# A minibinder for the helical face of citrate lyase acyl carrier protein

The binder covers a largely helical surface, with adjoining loops, on the citrate lyase acyl carrier protein of *Cronobacter sakazakii*. Nonpolar side chains lie beside positively charged ones there.

Target sequence: MKIVKEALAGTAESSDLMVKIAPAAGELEIEIYSDVIKQFGDQIRRVVKETLAAMEVYEGLVIIEDKGALDCVIRARLQSAVLRACEAQPLRWEALK

Starting binder, 63 residues: NPEESALERFKRRGLKVVEKYNPGFAEEFKRFAKDDDELEVLIFIHVMIPSLSMEEILKEILQ

Predicted starting complex, target first:
């Protein structure tokens, strides 16, 4: 999927995360800020990278501000932000038929 | 709003799906889906119940 606009997902509440996504050409840049970075930083990075890879996101800026979210919450917020940022309109496909 | 909206109904039925397939996450679902739209709610249920496809979850909610 291609990041074509800025998008946000999530909250700054405890046990949640804020995901910020913006277009960036050339590379995928991931910045992770987490209250539990010492304990779970490698696990958080792995979940984020796996989620972006599964969605075929190869370019963009992804900024994570984590307040101790479970892996499933990280996946959900990140997927939501990517889908919002990839809001290219496929509706024209049906009109081309 | 004293009447249940379409979104509130979607979330209420979504909670029943979570309770059926992964009841340990029911409280997490209520907490994190509170301000979410239908797409985000569907995504939450799917990540909480990865054995169901998004289509299967929708069938459970919309029946």
């Amino acid at each position: 999927m291609k990041i074509v606009k800025e998008a946000l997902a999530g909250t700054a509440e405890s046990s949640d995360l804020m995901v910020k996504i913006a277009p960036a050409a050339g590379e995928l840049e991931i910045e992770i800020y987490s209250d539990v970075i010492k304990q779970f930083g490698d696990q958080i990075r792995r979940v984020v990278k796996e989620t972006l890879a599964a969605m075929e996101v190869y370019e963009g800026l992804v900024i994570i501000e984590d307040k101790g979210a479970l892996d499933c919450v990280i996946r959900a917020r990140l997927q939501s932000a990517v889908l919002r940022a990839c809001e290219a309109q496929p509706l024209r496909w049906e009109a081309l038929k | 709003n004293p009447e249940e909206s379409a979104l509130e109904r979607f979330k209420r039925r979504g909670l029943k799906v979570v309770e059926k397939y992964n009841p340990g996450f029911a409280e997490e679902f209520k907490r994190f889906a509170k301000d979410d739209d239908e797409l985000e709610v569907l995504i939450f249920i799917h990540v909480m119940i990865p054995s169901l496809s998004m289509e299967e979850i929708l069938k459970e909610i919309l029946q």

All structures and binding effects here come from a computer model, not from measurement. Each design makes one or more swaps in the current lead, the best binder so far.

## The binder's N-terminus and central helices

S5R replaces binder Ser5, a loop residue with no steady target contact. Compared with the start, the variant's predicted binding is equivalent. Arg5 makes no lasting contact either, which probably explains the tie.

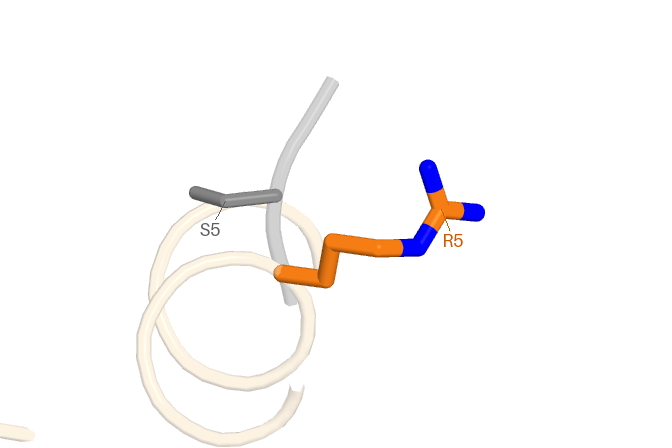
S5R has no target residue near enough to draw; close-ups show old side chains in gray, new ones in orange and target residues in blue. These views use one predicted model apiece and draw its polar contacts as dashes; some don't hold up in repeat predictions, and the text doesn't count them.

V47Y changes a helix 3 valine that rests against target Cys72, Arg75 and Ala76. The swap probably lowers predicted affinity. The model cannot place this binder reliably, perhaps because tyrosine is too bulky for the site.

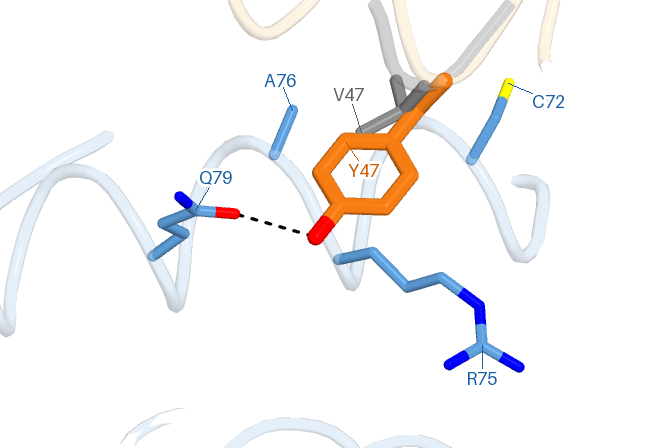
V47Y with target Cys72, Arg75, Ala76 and Gln79.

F25K, D36S and I43V come together. Binder Phe25 touches target Cys72, Asp36 forms a salt bridge with target Arg77, and Ile43 lies against target Ala76, Gln79, Ser80 and Leu83. This form is predicted to grip far more tightly and becomes the current lead. Lys25 has no steady contact, Ser36 hydrogen-bonds to Arg77, and Val43 keeps Ala76 and Gln79. The binder shifts, settling its Phe32 against target Ala76 and Arg77. Smaller side chains may allow a better seating, but no single swap can take the credit.

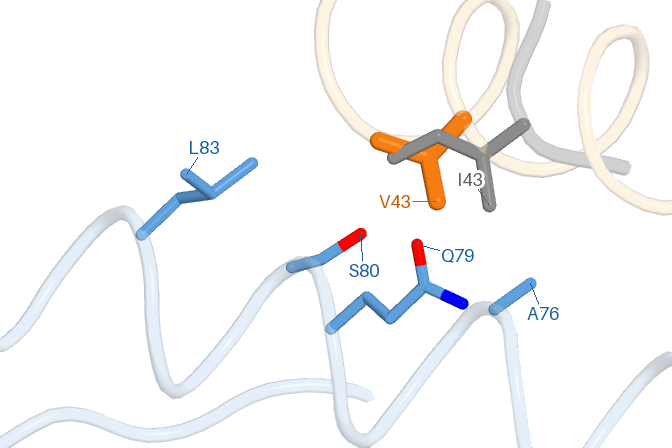
I43V with target Ala76, Gln79, Ser80 and Leu83.

F32Q, V47R and L62Y alter three helices. Binder Phe32 covers target Val73, Ala76 and Arg77, Val47 meets target Cys72, Arg75 and Ala76, and Leu62 grazes target Leu96 and Lys97. The computed effect is strongly unfavorable, and no reliable binding arrangement emerges. Polar groups plausibly spoil nonpolar packing, though the swaps cannot be separated.

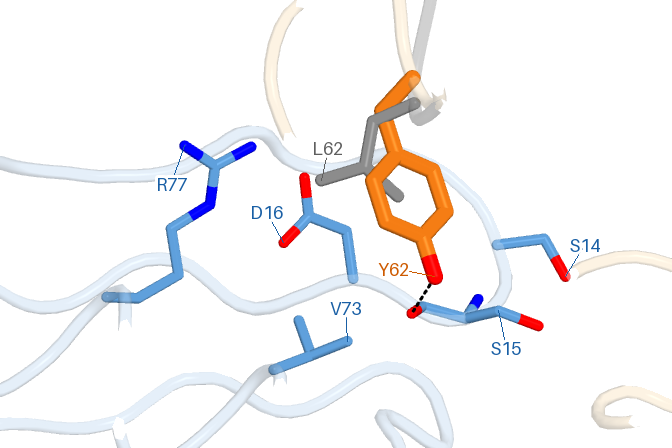
L62Y, with the old binder overlaid on the new pose, and target Ser14, Ser15, Asp16, Val73 and Arg77.

## Around the target's Arg77 and Arg84

E40W replaces binder Glu40, which forms salt bridges with both arginines. Against the current lead, modelled binding is far worse. The binder's placement becomes uncertain, likely because a bulky, neutral ring cannot replace the charge pairing.

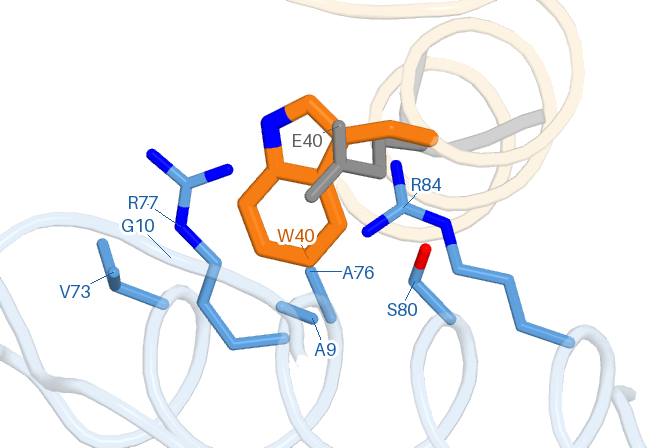
E40W amid target residues including Arg77, Ser80 and Arg84.

L39T shortens binder Leu39, which nestles against target Leu83 and Trp93. This sharply lowers predicted affinity. Thr39 loses both partners and touches target Leu91 instead, suggesting that the patch needs leucine's nonpolar reach.

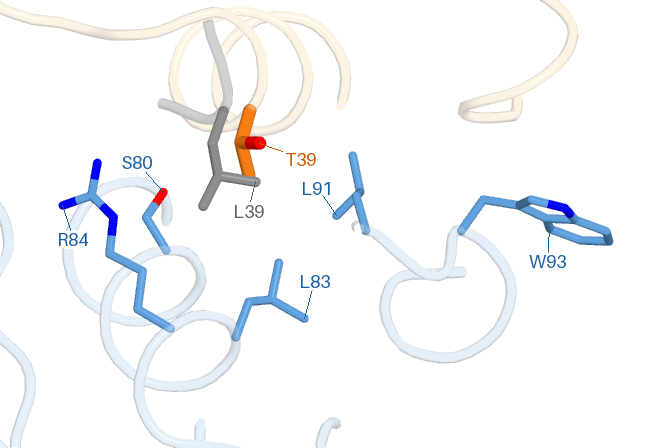
L39T with target Ser80, Leu83, Arg84, Leu91 and Trp93.

D35Y and S36E change a binder loop, where Asp35 touches target Thr11 near the like-charged Glu13, and Ser36 hydrogen-bonds to target Arg77. This form is expected to hold far less tightly. Tyr35 finds no steady partner, Glu36 only brushes Thr11, and binder Phe32 loses its packing against target Ala76 and Arg77. The altered loop may unseat its neighbors.

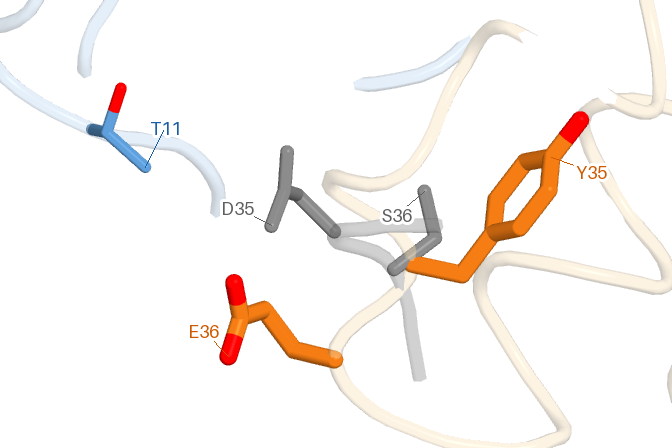
D35Y and S36E near target Thr11, with the old binder overlaid on the new pose.

E40T puts a small, neutral residue in place of the glutamate bridging target Arg77 and Arg84. The predicted effect is strongly unfavorable, with no dependable pose. Since small and large replacements both fare badly, lost charge is the likelier cause.

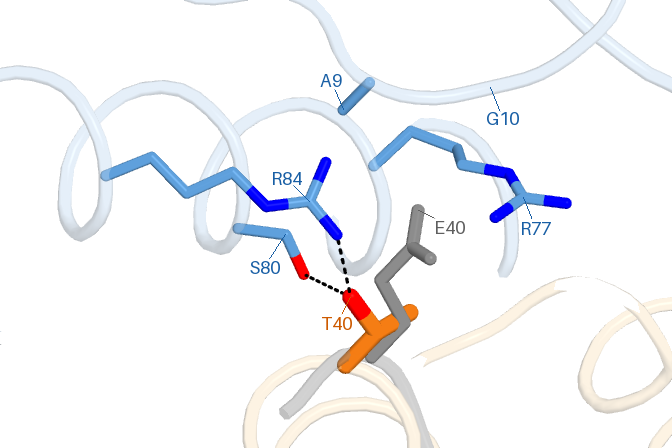
E40T with target Ala9, Gly10, Arg77, Ser80 and Arg84.

F32E, E40Y and L58G replace the ring over target Val73, Ala76 and Arg77, the same bridging glutamate, and a leucine that skims target Leu96. The model judges binding far worse and cannot settle on a placement. Losing binder Glu40 could suffice, so the other swaps' costs are unknown.

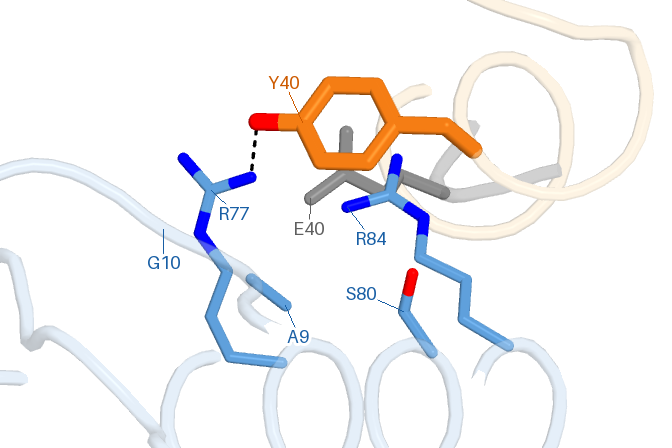
E40Y with target Ala9, Gly10, Arg77, Ser80 and Arg84.

## The rim of the interface

D35Y now accompanies E38M. Binder Asp35 sits on target Thr11 near Glu13, while binder Glu38 scarcely reaches target Trp93. The pair raises predicted affinity, and this design becomes the current lead. Tyr35 lies against Thr11 and Glu13, and Met38 has no steady contact. Relief of charge repulsion may help. The contrast with D35Y plus S36E shows how much accompanying swaps matter.

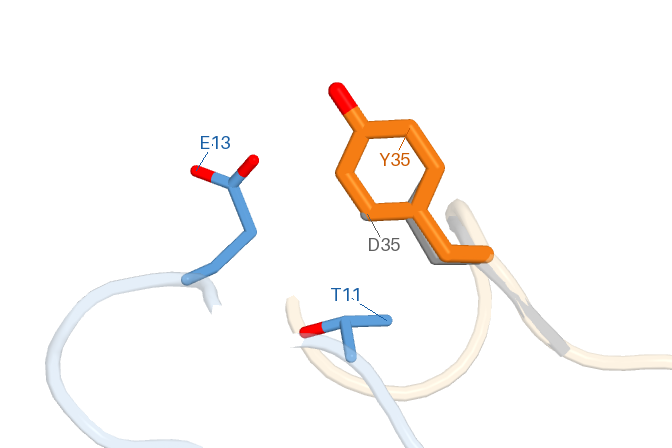
D35Y with target Thr11 and Glu13.

M48V replaces a helix 3 methionine that has no lasting target contact. This form is predicted to grip more tightly and takes over as the current lead. Val48 meets target Cys72, so a compact, branched side chain seems to extend the nonpolar interface.

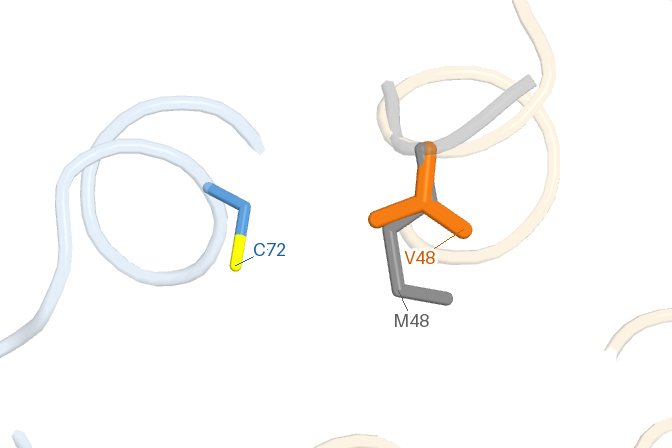
M48V with target Cys72.

S5R and M54L change binder Ser5 and, in helix 4, Met54, neither in steady contact with the target. The computed effect is essentially null. Arg5 stays free, while Leu54 reaches target Trp93 and Leu96. Added contacts evidently need not improve a design.

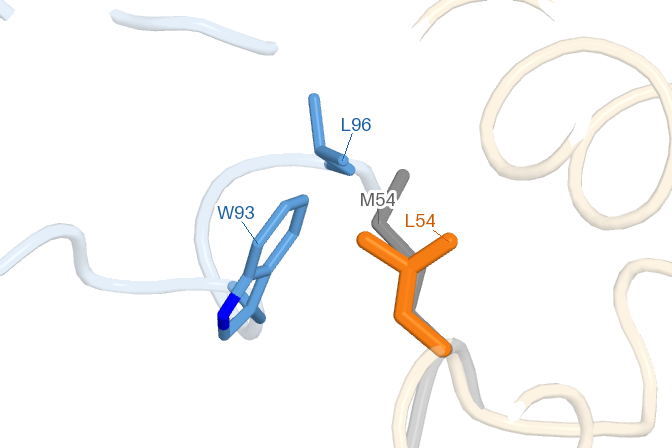
M54L with target Trp93 and Leu96.

R9E and K59E reverse charges at binder Arg9 and Lys59, both without stable target partners. Predicted binding roughly matches the current lead's. Neither glutamate engages the target, which probably explains the tolerance.

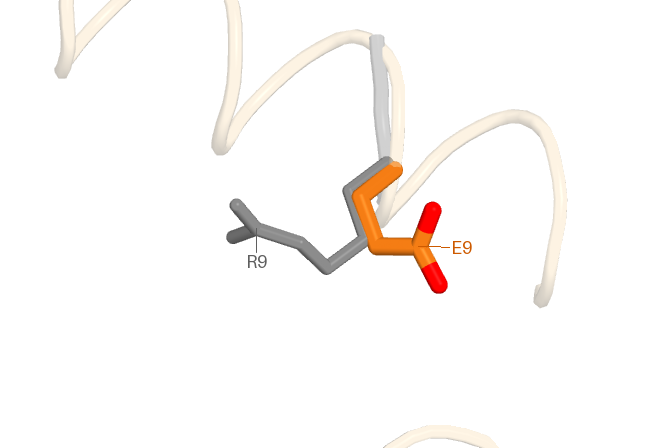
R9E, with no target residue close enough to show.

P2N, V48I and M54K come next. Of the old binder residues, only Val48 steadily touches the target, at Cys72. The swaps leave expected affinity about unchanged. Asn2 stays free, Ile48 keeps Cys72, and Lys54 meets target Leu91. Position 48 appears to accept either branched residue.

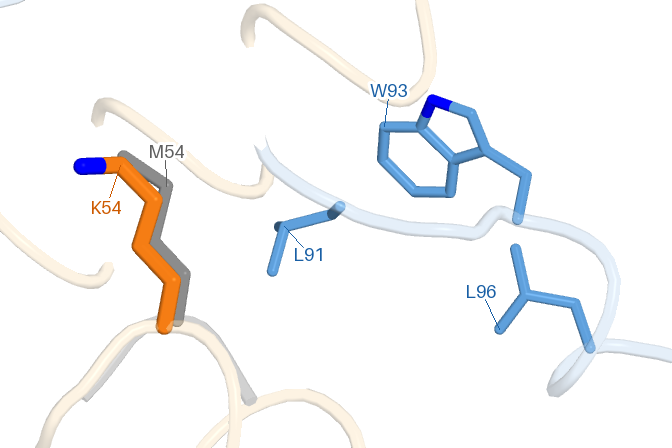
M54K with target Leu91, Trp93 and Leu96.

## The binder's helix 2 and adjoining loop

Y35S and M38P replace binder Tyr35, which leans on target Thr11 and Glu13, and Met38, which has no steady partner. This form holds less tightly in the model. Ser35 hydrogen-bonds to target Arg77 and Pro38 touches target Trp93, which binder Leu39 loses. Either the missing ring or proline's backbone constraint could be responsible.

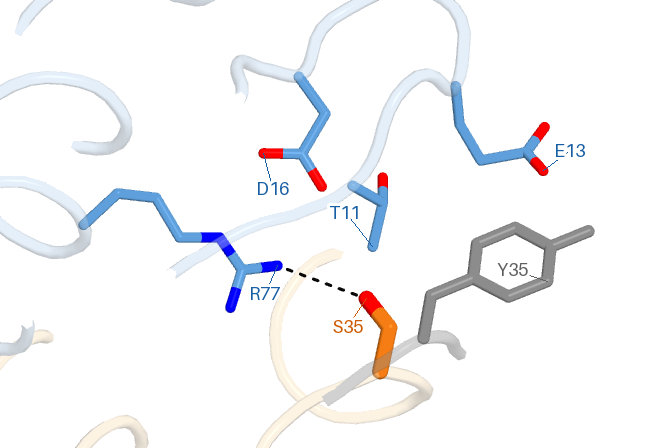
Y35S with target Thr11, Glu13, Asp16 and Arg77.

F32M exchanges the ring covering target Val73, Ala76 and Arg77 for a flexible chain. The predicted effect is unfavorable. Met32 retains only Arg77, suggesting that the ring's broad shape matters beyond its nonpolar character.

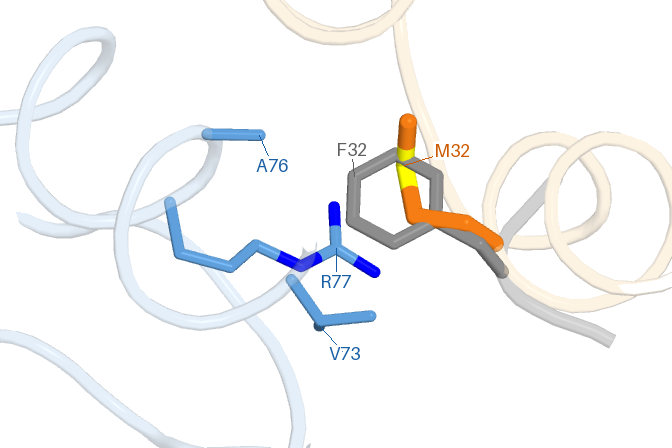
F32M with target Val73, Ala76 and Arg77.

Y35H replaces the tyrosine lying against target Thr11 and Glu13. Computed binding is comparable to the current lead's. His35 keeps only Thr11, so packing against Glu13 appears dispensable.

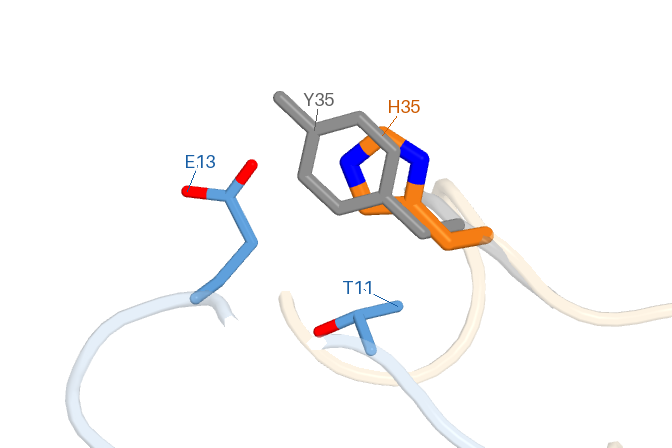
Y35H with target Thr11 and Glu13.

S5R, Y35H and M54K change that same tyrosine along with binder Ser5 and Met54, which lack steady contacts. Predicted affinity stays about the same. Arg5 remains free, His35 touches target Thr11, and Lys54 meets target Leu91, consistent with the earlier ties involving these swaps.

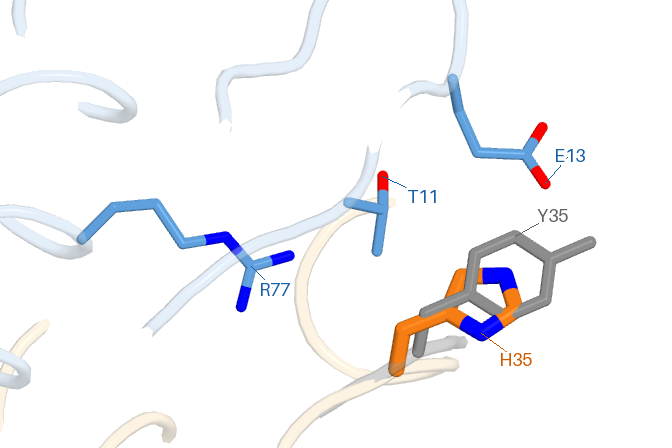
Y35H with target Thr11, Glu13 and Arg77.

## What this surface wants from a binder

The best design carries F25K, D35Y, D36S, E38M, I43V and M48V. Its interface is confidently modelled, and its predicted binding is far better than the start's.

Final sequence: NPEESALERFKRRGLKVVEKYNPGKAEEFKRFAKYSDMLEVLVFIHVVIPSLSMEEILKEILQ

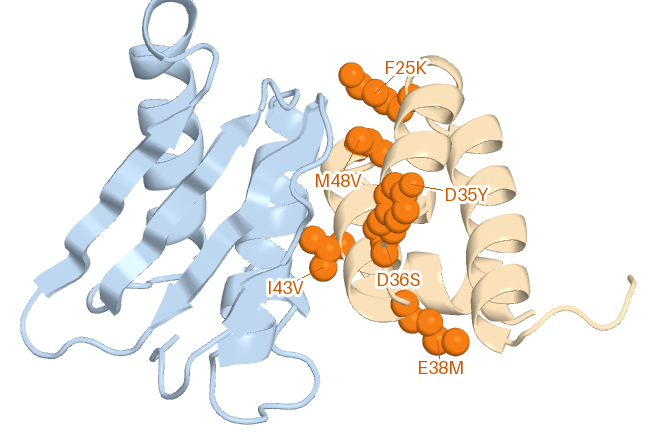
The final complex, with the target pale blue, the binder pale orange, and side chains that differ from the start as orange spheres.

The predictions favor a closely fitted nonpolar core. The binder's aromatic Phe32 covers target Val73, Ala76 and Arg77, while its Phe44 and compact valines at 43, 47 and 48 fit the target helix around Cys72, Ala76 and Gln79. Binder Leu39 supplies nonpolar reach toward target Leu83 and Trp93.

Beside that core, they favor an acidic binder Glu40 pairing with target Arg77 and Arg84, supported by binder Ser36 and Asp37. Tyrosine or histidine at binder position 35 suits target Thr11, although the gains involving positions 35, 36 and 43 come only from combined swaps.

They disfavor neutral replacements for Glu40, threonine at 39, loss of the ring at 32 and, probably, bulk at 47. The swaps tried at binder positions 2, 5, 9, 54 and 59 make little predicted difference.